Interviewer: A tryptophan sits in an arginine-rich loop of our target, a bacterial DUF488 domain-containing protein.

The target sequence is: MIKAKRIYDEPEKKDGFRILVDRLWPRGLSKDRAQLDLWLREAAPSDALRKWFGHDPARWDEFKRRYFKELEDKTEAVESIVTKASQGSVTLLYGAKDVYYNNAVALRGFVEQRAENQYMEERGESHDAHRTFNDRAQTHRAHGRRVERRDARHTKKG

The starting minibinder, 63 residues long, is: SDNEFVREVMRQPDGVEVYQAAQDELAREKGDPDLDEDSVTDEDYERLMELLMRRYRAYLARQ

Structure prediction before any mutation:
Amino acid sequence: MIKAKRIYDEPEKKDGFRILVDRLWPRGLSKDRAQLDLWLREAAPSDALRKWFGHDPARWDEFKRRYFKELEDKTEAVESIVTKASQGSVTLLYGAKDVYYNNAVALRGFVEQRAENQYMEERGESHDAHRTFNDRAQTHRAHGRRVERRDARHTKKG
Amino acid sequence: SDNEFVREVMRQPDGVEVYQAAQDELAREKGDPDLDEDSVTDEDYERLMELLMRRYRAYLARQ
Repeated sequence: MIKAKRIYDEPEKKDGFRILVDRLWPRGLSKDRAQLDLWLREAAPSDALRKWFGHDPARWDEFKRRYFKELEDKTEAVESIVTKASQGSVTLLYGAKDVYYNNAVALRGFVEQRAENQYMEERGESHDAHRTFNDRAQTHRAHGRRVERRDARHTKKG
Repeated sequence: SDNEFVREVMRQPDGVEVYQAAQDELAREKGDPDLDEDSVTDEDYERLMELLMRRYRAYLARQ
């Protein structure tokens, strides 16, 4: 499970592996208070993108599109998060006051999709060789979690 | 890289304090006591890394 949380909120044991995804260390917060496991500065959006976005809700969809493009060039940072999320809970920490429209919320969505794609590729290899009628039928309907999206993509990906 | 350098600083017992002292110096240079993630620029980050390098070298010399 991956969640996003302000770094100034109280650390909790259920936070799991705690990753700061801002470029600046949070002012006024000691190392002991932060309880940080990793400071992943390279995952932060570029300065130009952040200034353009300004936490404007009208720009949220475009911010996500541009930020995701930046993250495609930051494979090691993204994979660090995906790997930790496969091992337990991960909390992406940010300093912004806007709890809905911020870099950590966007990054969570990117990493969740990347992790889901990897999981499906690992399990979908038998789909590519869909040579027997029982292969998949698979109860793929156990897709309760993203059925409408994953099923369509999974079966039609070229 | 700057990320590996910052990570090295943060491995030190007093790394956060060294980093925050550099941040405080940058905030004073800019006259911006509220410098934070939303207001910092790439130029500010470059300056911060220069300040941090100097303070880190002094920190290591005291160890």

How do they meet?

Designer: That tryptophan, target Trp25, lies against the binder's second helix. The binder's first helix covers target Trp39 and Arg41, while a loop and its third helix bring acidic residues toward target Arg23 and Arg50. Every structure and binding change here is a computational prediction, not an observation.

Interviewer: Each mutant is compared with the incumbent, the best design so far. What does Glu37 to Thr do in the binder's loop?

Designer: Predicted affinity falls. Glutamate lies against target Asp22 and Arg23 and hydrogen-bonds to the backbone of Arg23 and Leu24. Threonine touches Leu24 and keeps a backbone bond to target Arg50, but gives up those other bonds, which probably explains the loss.

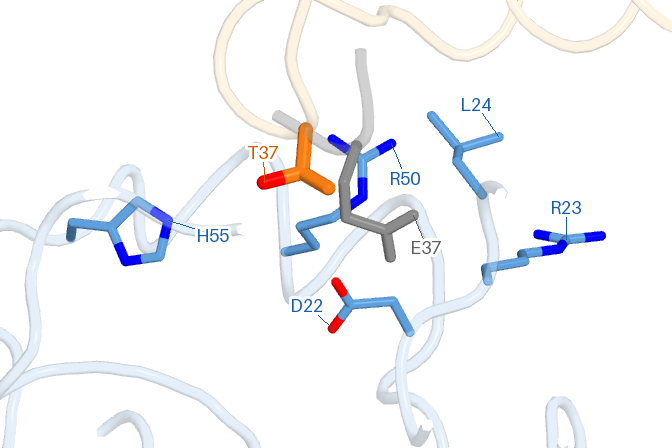
Glu37 to Thr, with the old side chain gray, the new one orange, and target Asp22, Arg23, Leu24 and Arg50 blue. These views use one predicted model apiece and draw its polar contacts as dashes; the description keeps to bonds found in a majority of the models.

Interviewer: And Ala27 to Leu, in the second helix?

Designer: Computed binding goes down. Leucine rests against target Arg27, which alanine only grazes, but other contacts disappear, including the salt bridge from binder Asp42 to target Arg23. The added bulk may shift how the binder sits.

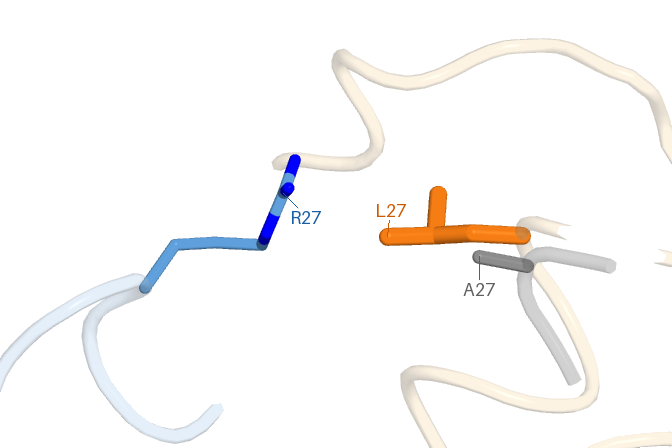
Ala27 to Leu beside target Arg27.

Interviewer: What about Tyr19 to Lys in that helix, with Ser39 to Glu in the loop?

Designer: The pair is predicted to impair binding severely. Tyrosine leans on target Trp25 and Trp39, while serine hardly reaches target Arg50. A charge between those aromatic rings could be costly, but the mutant cannot be placed reliably, and neither mutation appears alone.

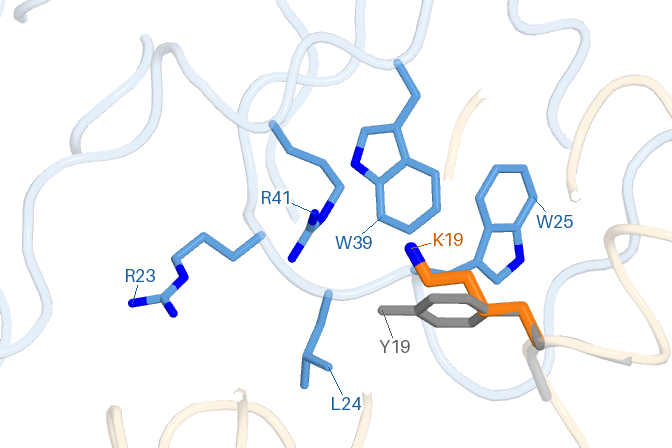
Tyr19 to Lys, laid onto the earlier pose, near target Trp25 and Trp39.

Interviewer: How does Asp42 to Glu fare in the third helix?

Designer: Predicted affinity is about the same. Either acid forms a salt bridge with target Arg23 and sits near the like charge of target Asp47, so the extra length seems to change little. Aspartate stays.

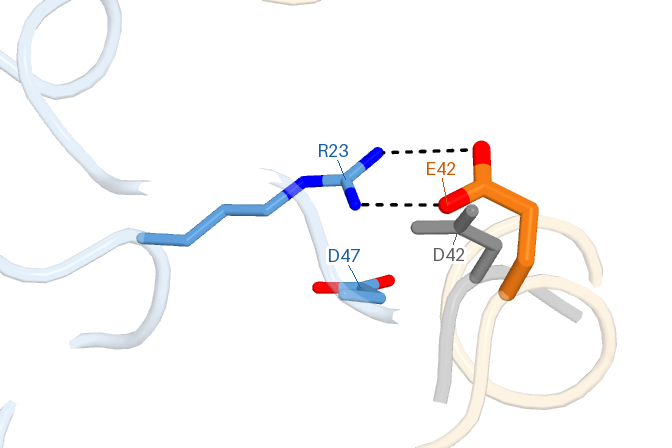
Asp42 to Glu with target Arg23 and Asp47.

Interviewer: Suppose we combine Val6 to Asn, in the first helix, with Asp38 to Ala, in the loop?

Designer: That is predicted to diminish binding. Valine touches target Trp39 and Arg41, whereas the polar asparagine keeps only Arg41. Alanine cannot supply aspartate's hydrogen bond to target His55, and the backbone bond to target Arg50 goes too. Either mutation could be responsible.

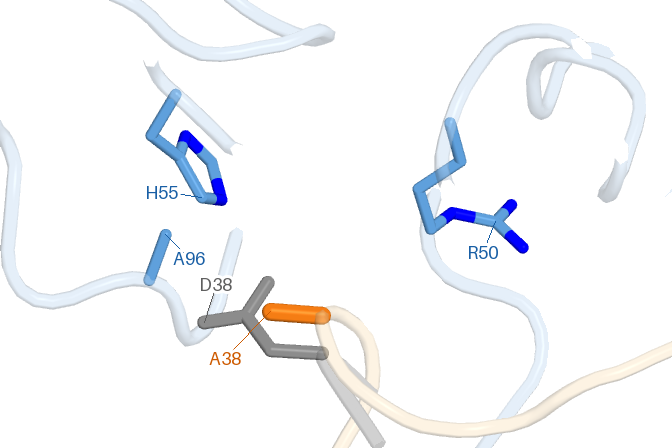
Asp38 to Ala near target Arg50 and His55.

Interviewer: What follows from Asp2 to Glu, at the start of the first helix?

Designer: Computed binding is essentially unchanged, so the incumbent stays. Aspartate only brushes target Arg41, while glutamate forms salt bridges with it and Arg23. Binder Asp38, however, loses its backbone bond to target Arg50. The changes may cancel, or bridges near a chain end may be worth little.

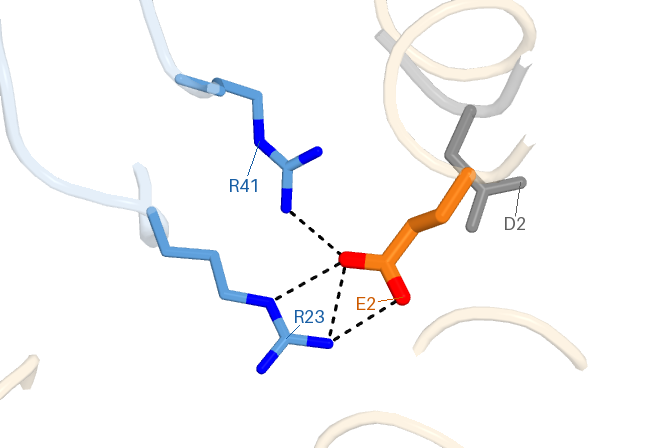
Asp2 to Glu with target Arg23 and Arg41.

Interviewer: And Met10 to Asp in the first helix, with Met49 to Trp in the third?

Designer: Predicted affinity is lower. Position 10 trades its contact with target Trp39 for a salt bridge to Arg41. Binder Val6 also leaves Trp39, and binder Asn3 lets go of target Arg41 and Glu42. Neither residue at 49 touches the target consistently, so I suspect the lost nonpolar contact, though the tryptophan could affect the fold.

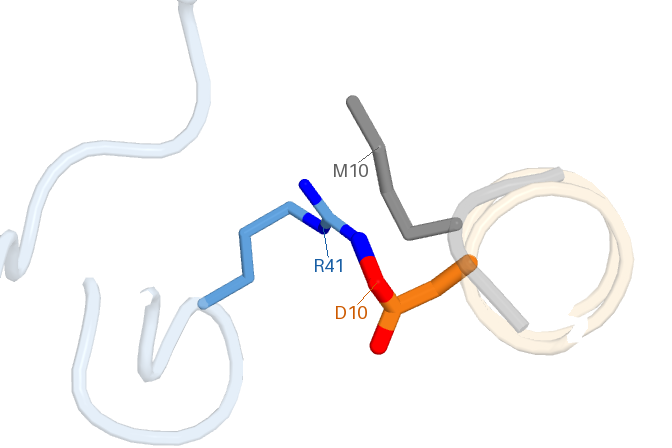
Met10 to Asp near target Arg41, with the old binder laid onto the new pose.

Interviewer: What happens with Asp36 to Ser in the loop?

Designer: It is predicted to impair binding. Both side chains merely skim target Leu24, so the contacts don't explain the result.

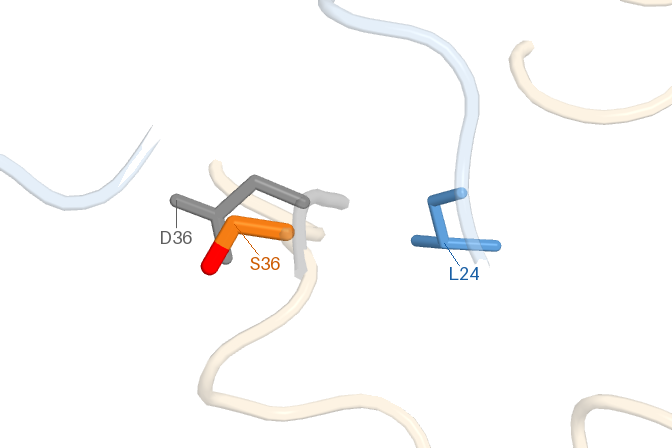
Asp36 to Ser beside target Leu24.

Interviewer: How about Asp36 to Glu, together with Asp24 to Thr in the second helix?

Designer: Computed binding goes down. Position 36 still scarcely meets target Leu24, while threonine loses aspartate's salt bridge to target Arg27. That loss is a plausible cause, but position 36 can matter without a visible change in contacts, so I can't separate them.

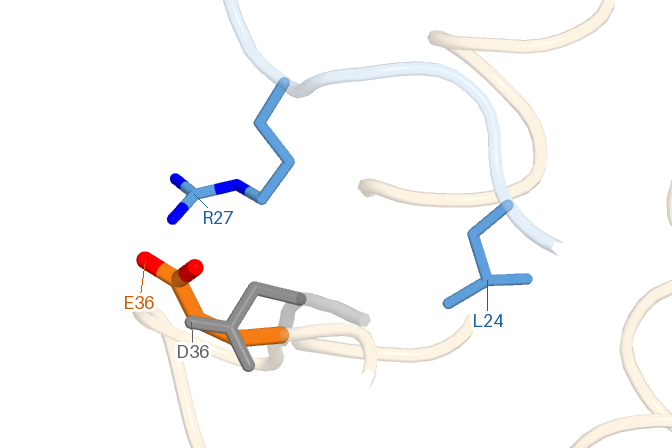
Asp36 to Glu near target Leu24 and Arg27.

Interviewer: What does Arg7 to Lys do in the first helix?

Designer: Predicted affinity holds roughly steady. Both form a salt bridge with target Glu42, suggesting that either positive group serves. The starting design remains the incumbent.

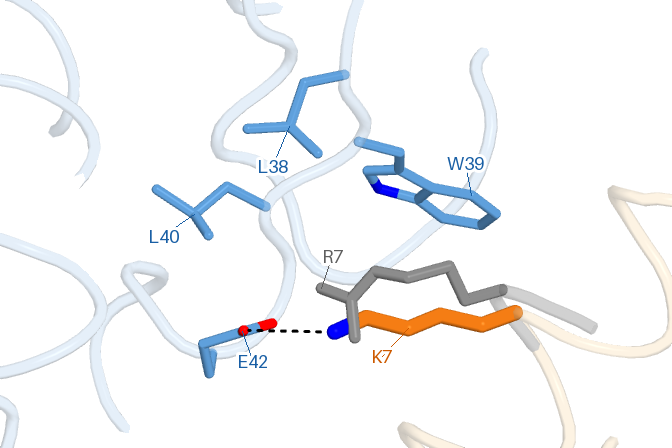
Arg7 to Lys near target Trp39 and Glu42.

Interviewer: And Val16 to Arg in the second helix?

Designer: Predicted affinity falls steeply. Valine nestles against target Trp25 and Lys31. Arginine may be too large there and may be repelled by that lysine, but with no dependable placement for the mutant, its contacts are unknown.

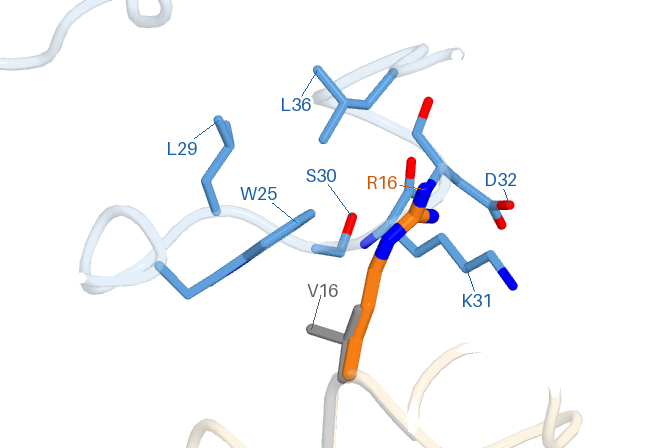
Val16 to Arg, laid onto the earlier pose, near target Trp25, Ser30 and Lys31.

Interviewer: What about Tyr19 to Met in that helix, with Glu37 to Asp in the loop?

Designer: This pair is predicted to boost binding greatly, and it becomes the incumbent. Methionine keeps the contact with target Trp39 and leaves Trp25, which binder Met10 and Gln23 now touch. Aspartate retains the hydrogen bonds to the target's Arg23 and Leu24 backbone and adds a salt bridge to target Arg50, although binder Asp38 and Val40 lose their backbone bonds to that arginine. A flexible nonpolar chain may let its neighbours settle around the tryptophans, and a shorter acid may suit the loop, but neither mutation can take the credit alone.

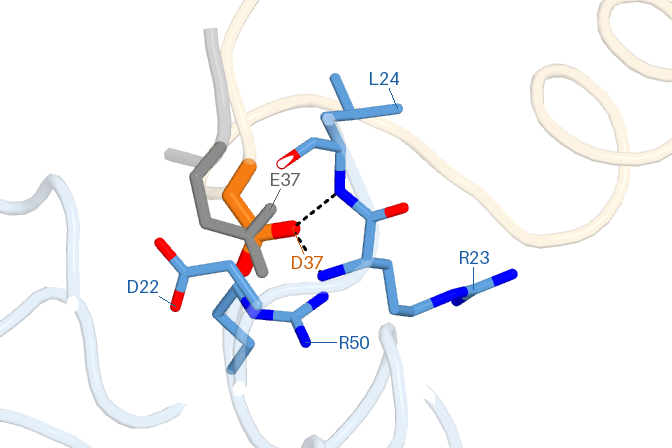
Glu37 to Asp among target Asp22, Arg23, Leu24 and Arg50.

Interviewer: On that background, what does Tyr45 to Glu do in the third helix?

Designer: Predicted affinity rises, making this the new incumbent. Tyrosine lies against target Arg23 and Leu24 and hydrogen-bonds to Arg41. Glutamate stays against Arg23 and forms salt bridges with both arginines, so a negative charge seems to suit this patch better than a ring. Meanwhile binder Val40 regains its backbone bond to target Arg50, and binder Asp37 loses its salt bridge there.

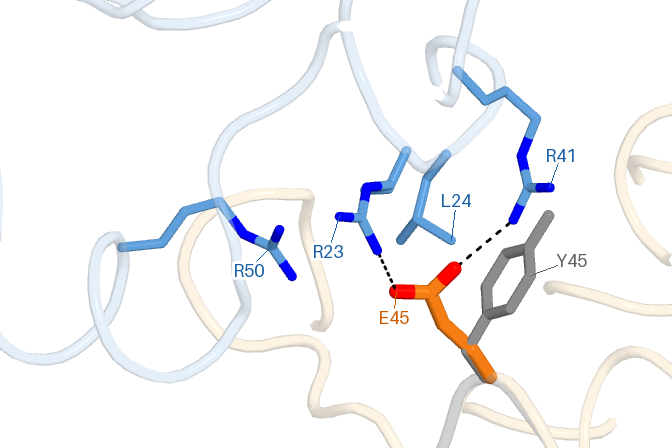
Tyr45 to Glu with target Arg23, Leu24 and Arg41.

Interviewer: Then Glu45 to Arg, along with Leu35 to His in the loop?

Designer: Computed binding goes down sharply. Arginine gains a salt bridge to target Asp47 but puts a positive charge beside Arg23 and Arg41, probably turning attraction into repulsion. Histidine loses the bond from leucine's backbone to target Arg27, so both mutations may contribute.

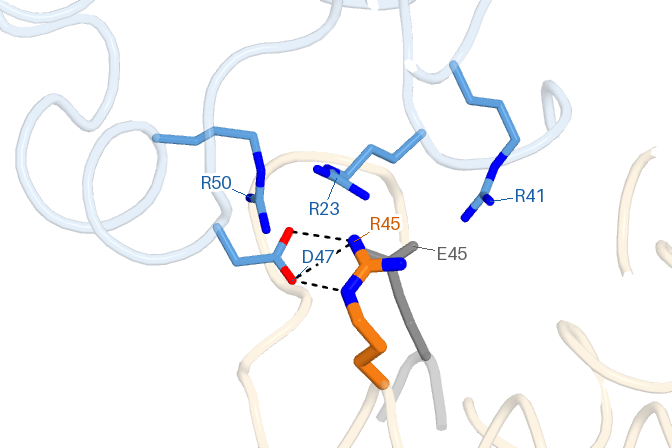
Glu45 to Arg among target Arg23, Arg41 and Asp47.

Interviewer: How does Met10 to Lys fare in the first helix?

Designer: It is predicted to diminish binding. Lysine still touches target Trp25 and Trp39, but the backbone hydrogen bond to target Lys31 is gone, and binder Val16 leaves target Ser30. As with the earlier aspartate, a charge may suit this aromatic surface less well than methionine.

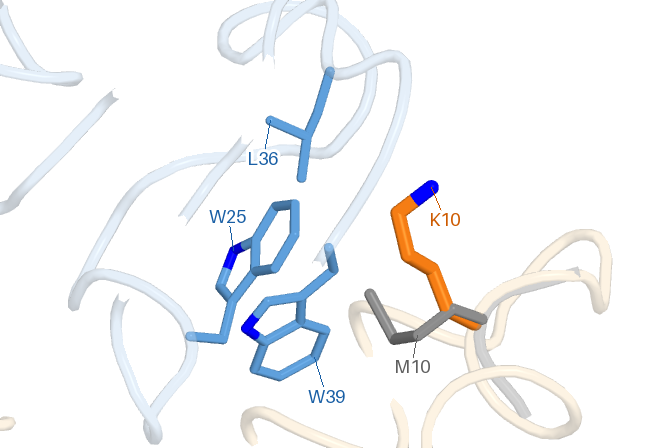
Met10 to Lys near target Trp25, Leu36 and Trp39.

Interviewer: And Asp38 to Pro in the loop?

Designer: Predicted affinity is far lower. Proline stays against target His55 but, like alanine, lacks aspartate's hydrogen bond to it. Its ring also restricts the backbone, which might strain the loop and add to the loss.

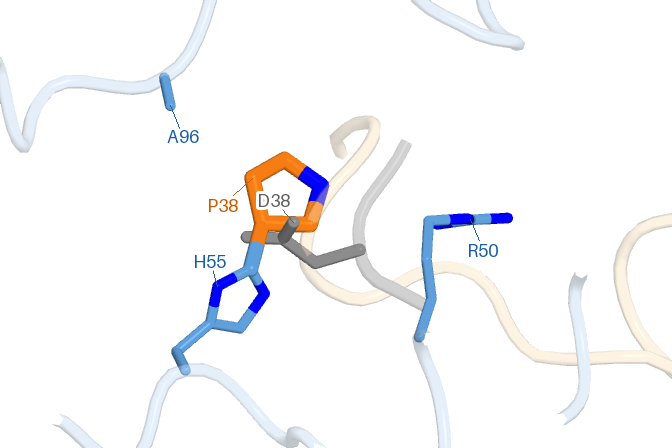
Asp38 to Pro near target Arg50 and His55.

Interviewer: What comes of Gln23 to Glu in the binder's second helix?

Designer: Computed binding goes down. Both residues touch target Leu24 and Trp25 and hydrogen-bond to the Trp25 backbone. Elsewhere, binder Met10 loses its backbone bond to target Lys31 while binder Asp38 gains one to target Arg50. The contacts offer no clear reason, though shielding a charged group from water could be costly.

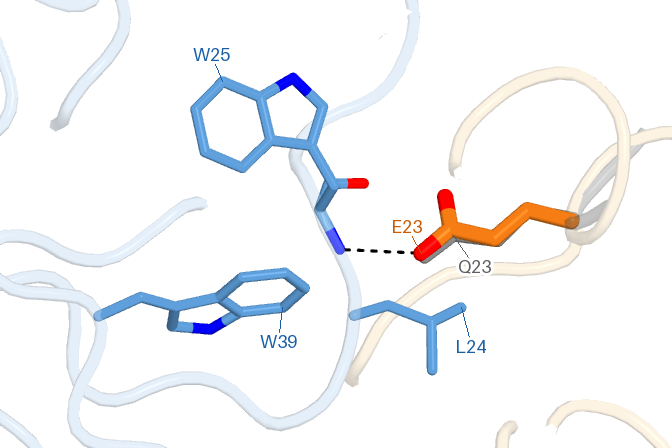
Gln23 to Glu with target Leu24, Trp25 and Trp39.

Interviewer: Which design comes out best overall?

Designer: The one carrying Tyr19 to Met, Glu37 to Asp and Tyr45 to Glu. Its predicted affinity is far higher than the starting design's, and its interface is modelled with confidence.

Its sequence is: SDNEFVREVMRQPDGVEVMQAAQDELAREKGDPDLDDDSVTDEDEERLMELLMRRYRAYLARQ

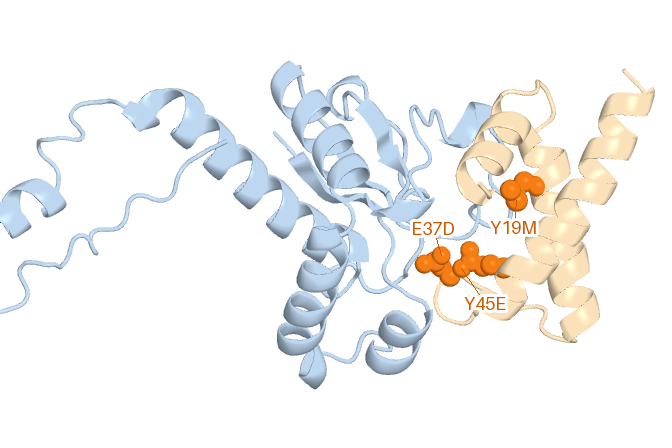
The final complex, with the target pale blue, the binder pale orange, and side chains that differ from the start as orange spheres.

Interviewer: So what does this target want from a binder?

Designer: The predictions favor uncharged side chains around target Trp25 and Trp39: binder Met10, a compact Val16 and the amide of Gln23. Val6 and Met19 fit that pattern, though their evidence comes only from paired mutations.

Around the target's arginines they favor acids. Binder Glu45 bridges target Arg23 and Arg41, and an acid at 37, aspartate when paired with Met19, holds the backbone of the target's loop. Binder Asp38 hydrogen-bonds to target His55, Asp36 is preferred to serine for unclear reasons, and either arginine or lysine at 7 pairs with target Glu42.

They argue against charges beside the tryptophans, leucine's bulk at 27, threonine at 37, proline at 38 and probably a positive charge at 45. An extra salt bridge does not by itself raise predicted affinity, so weigh each new contact against those it displaces.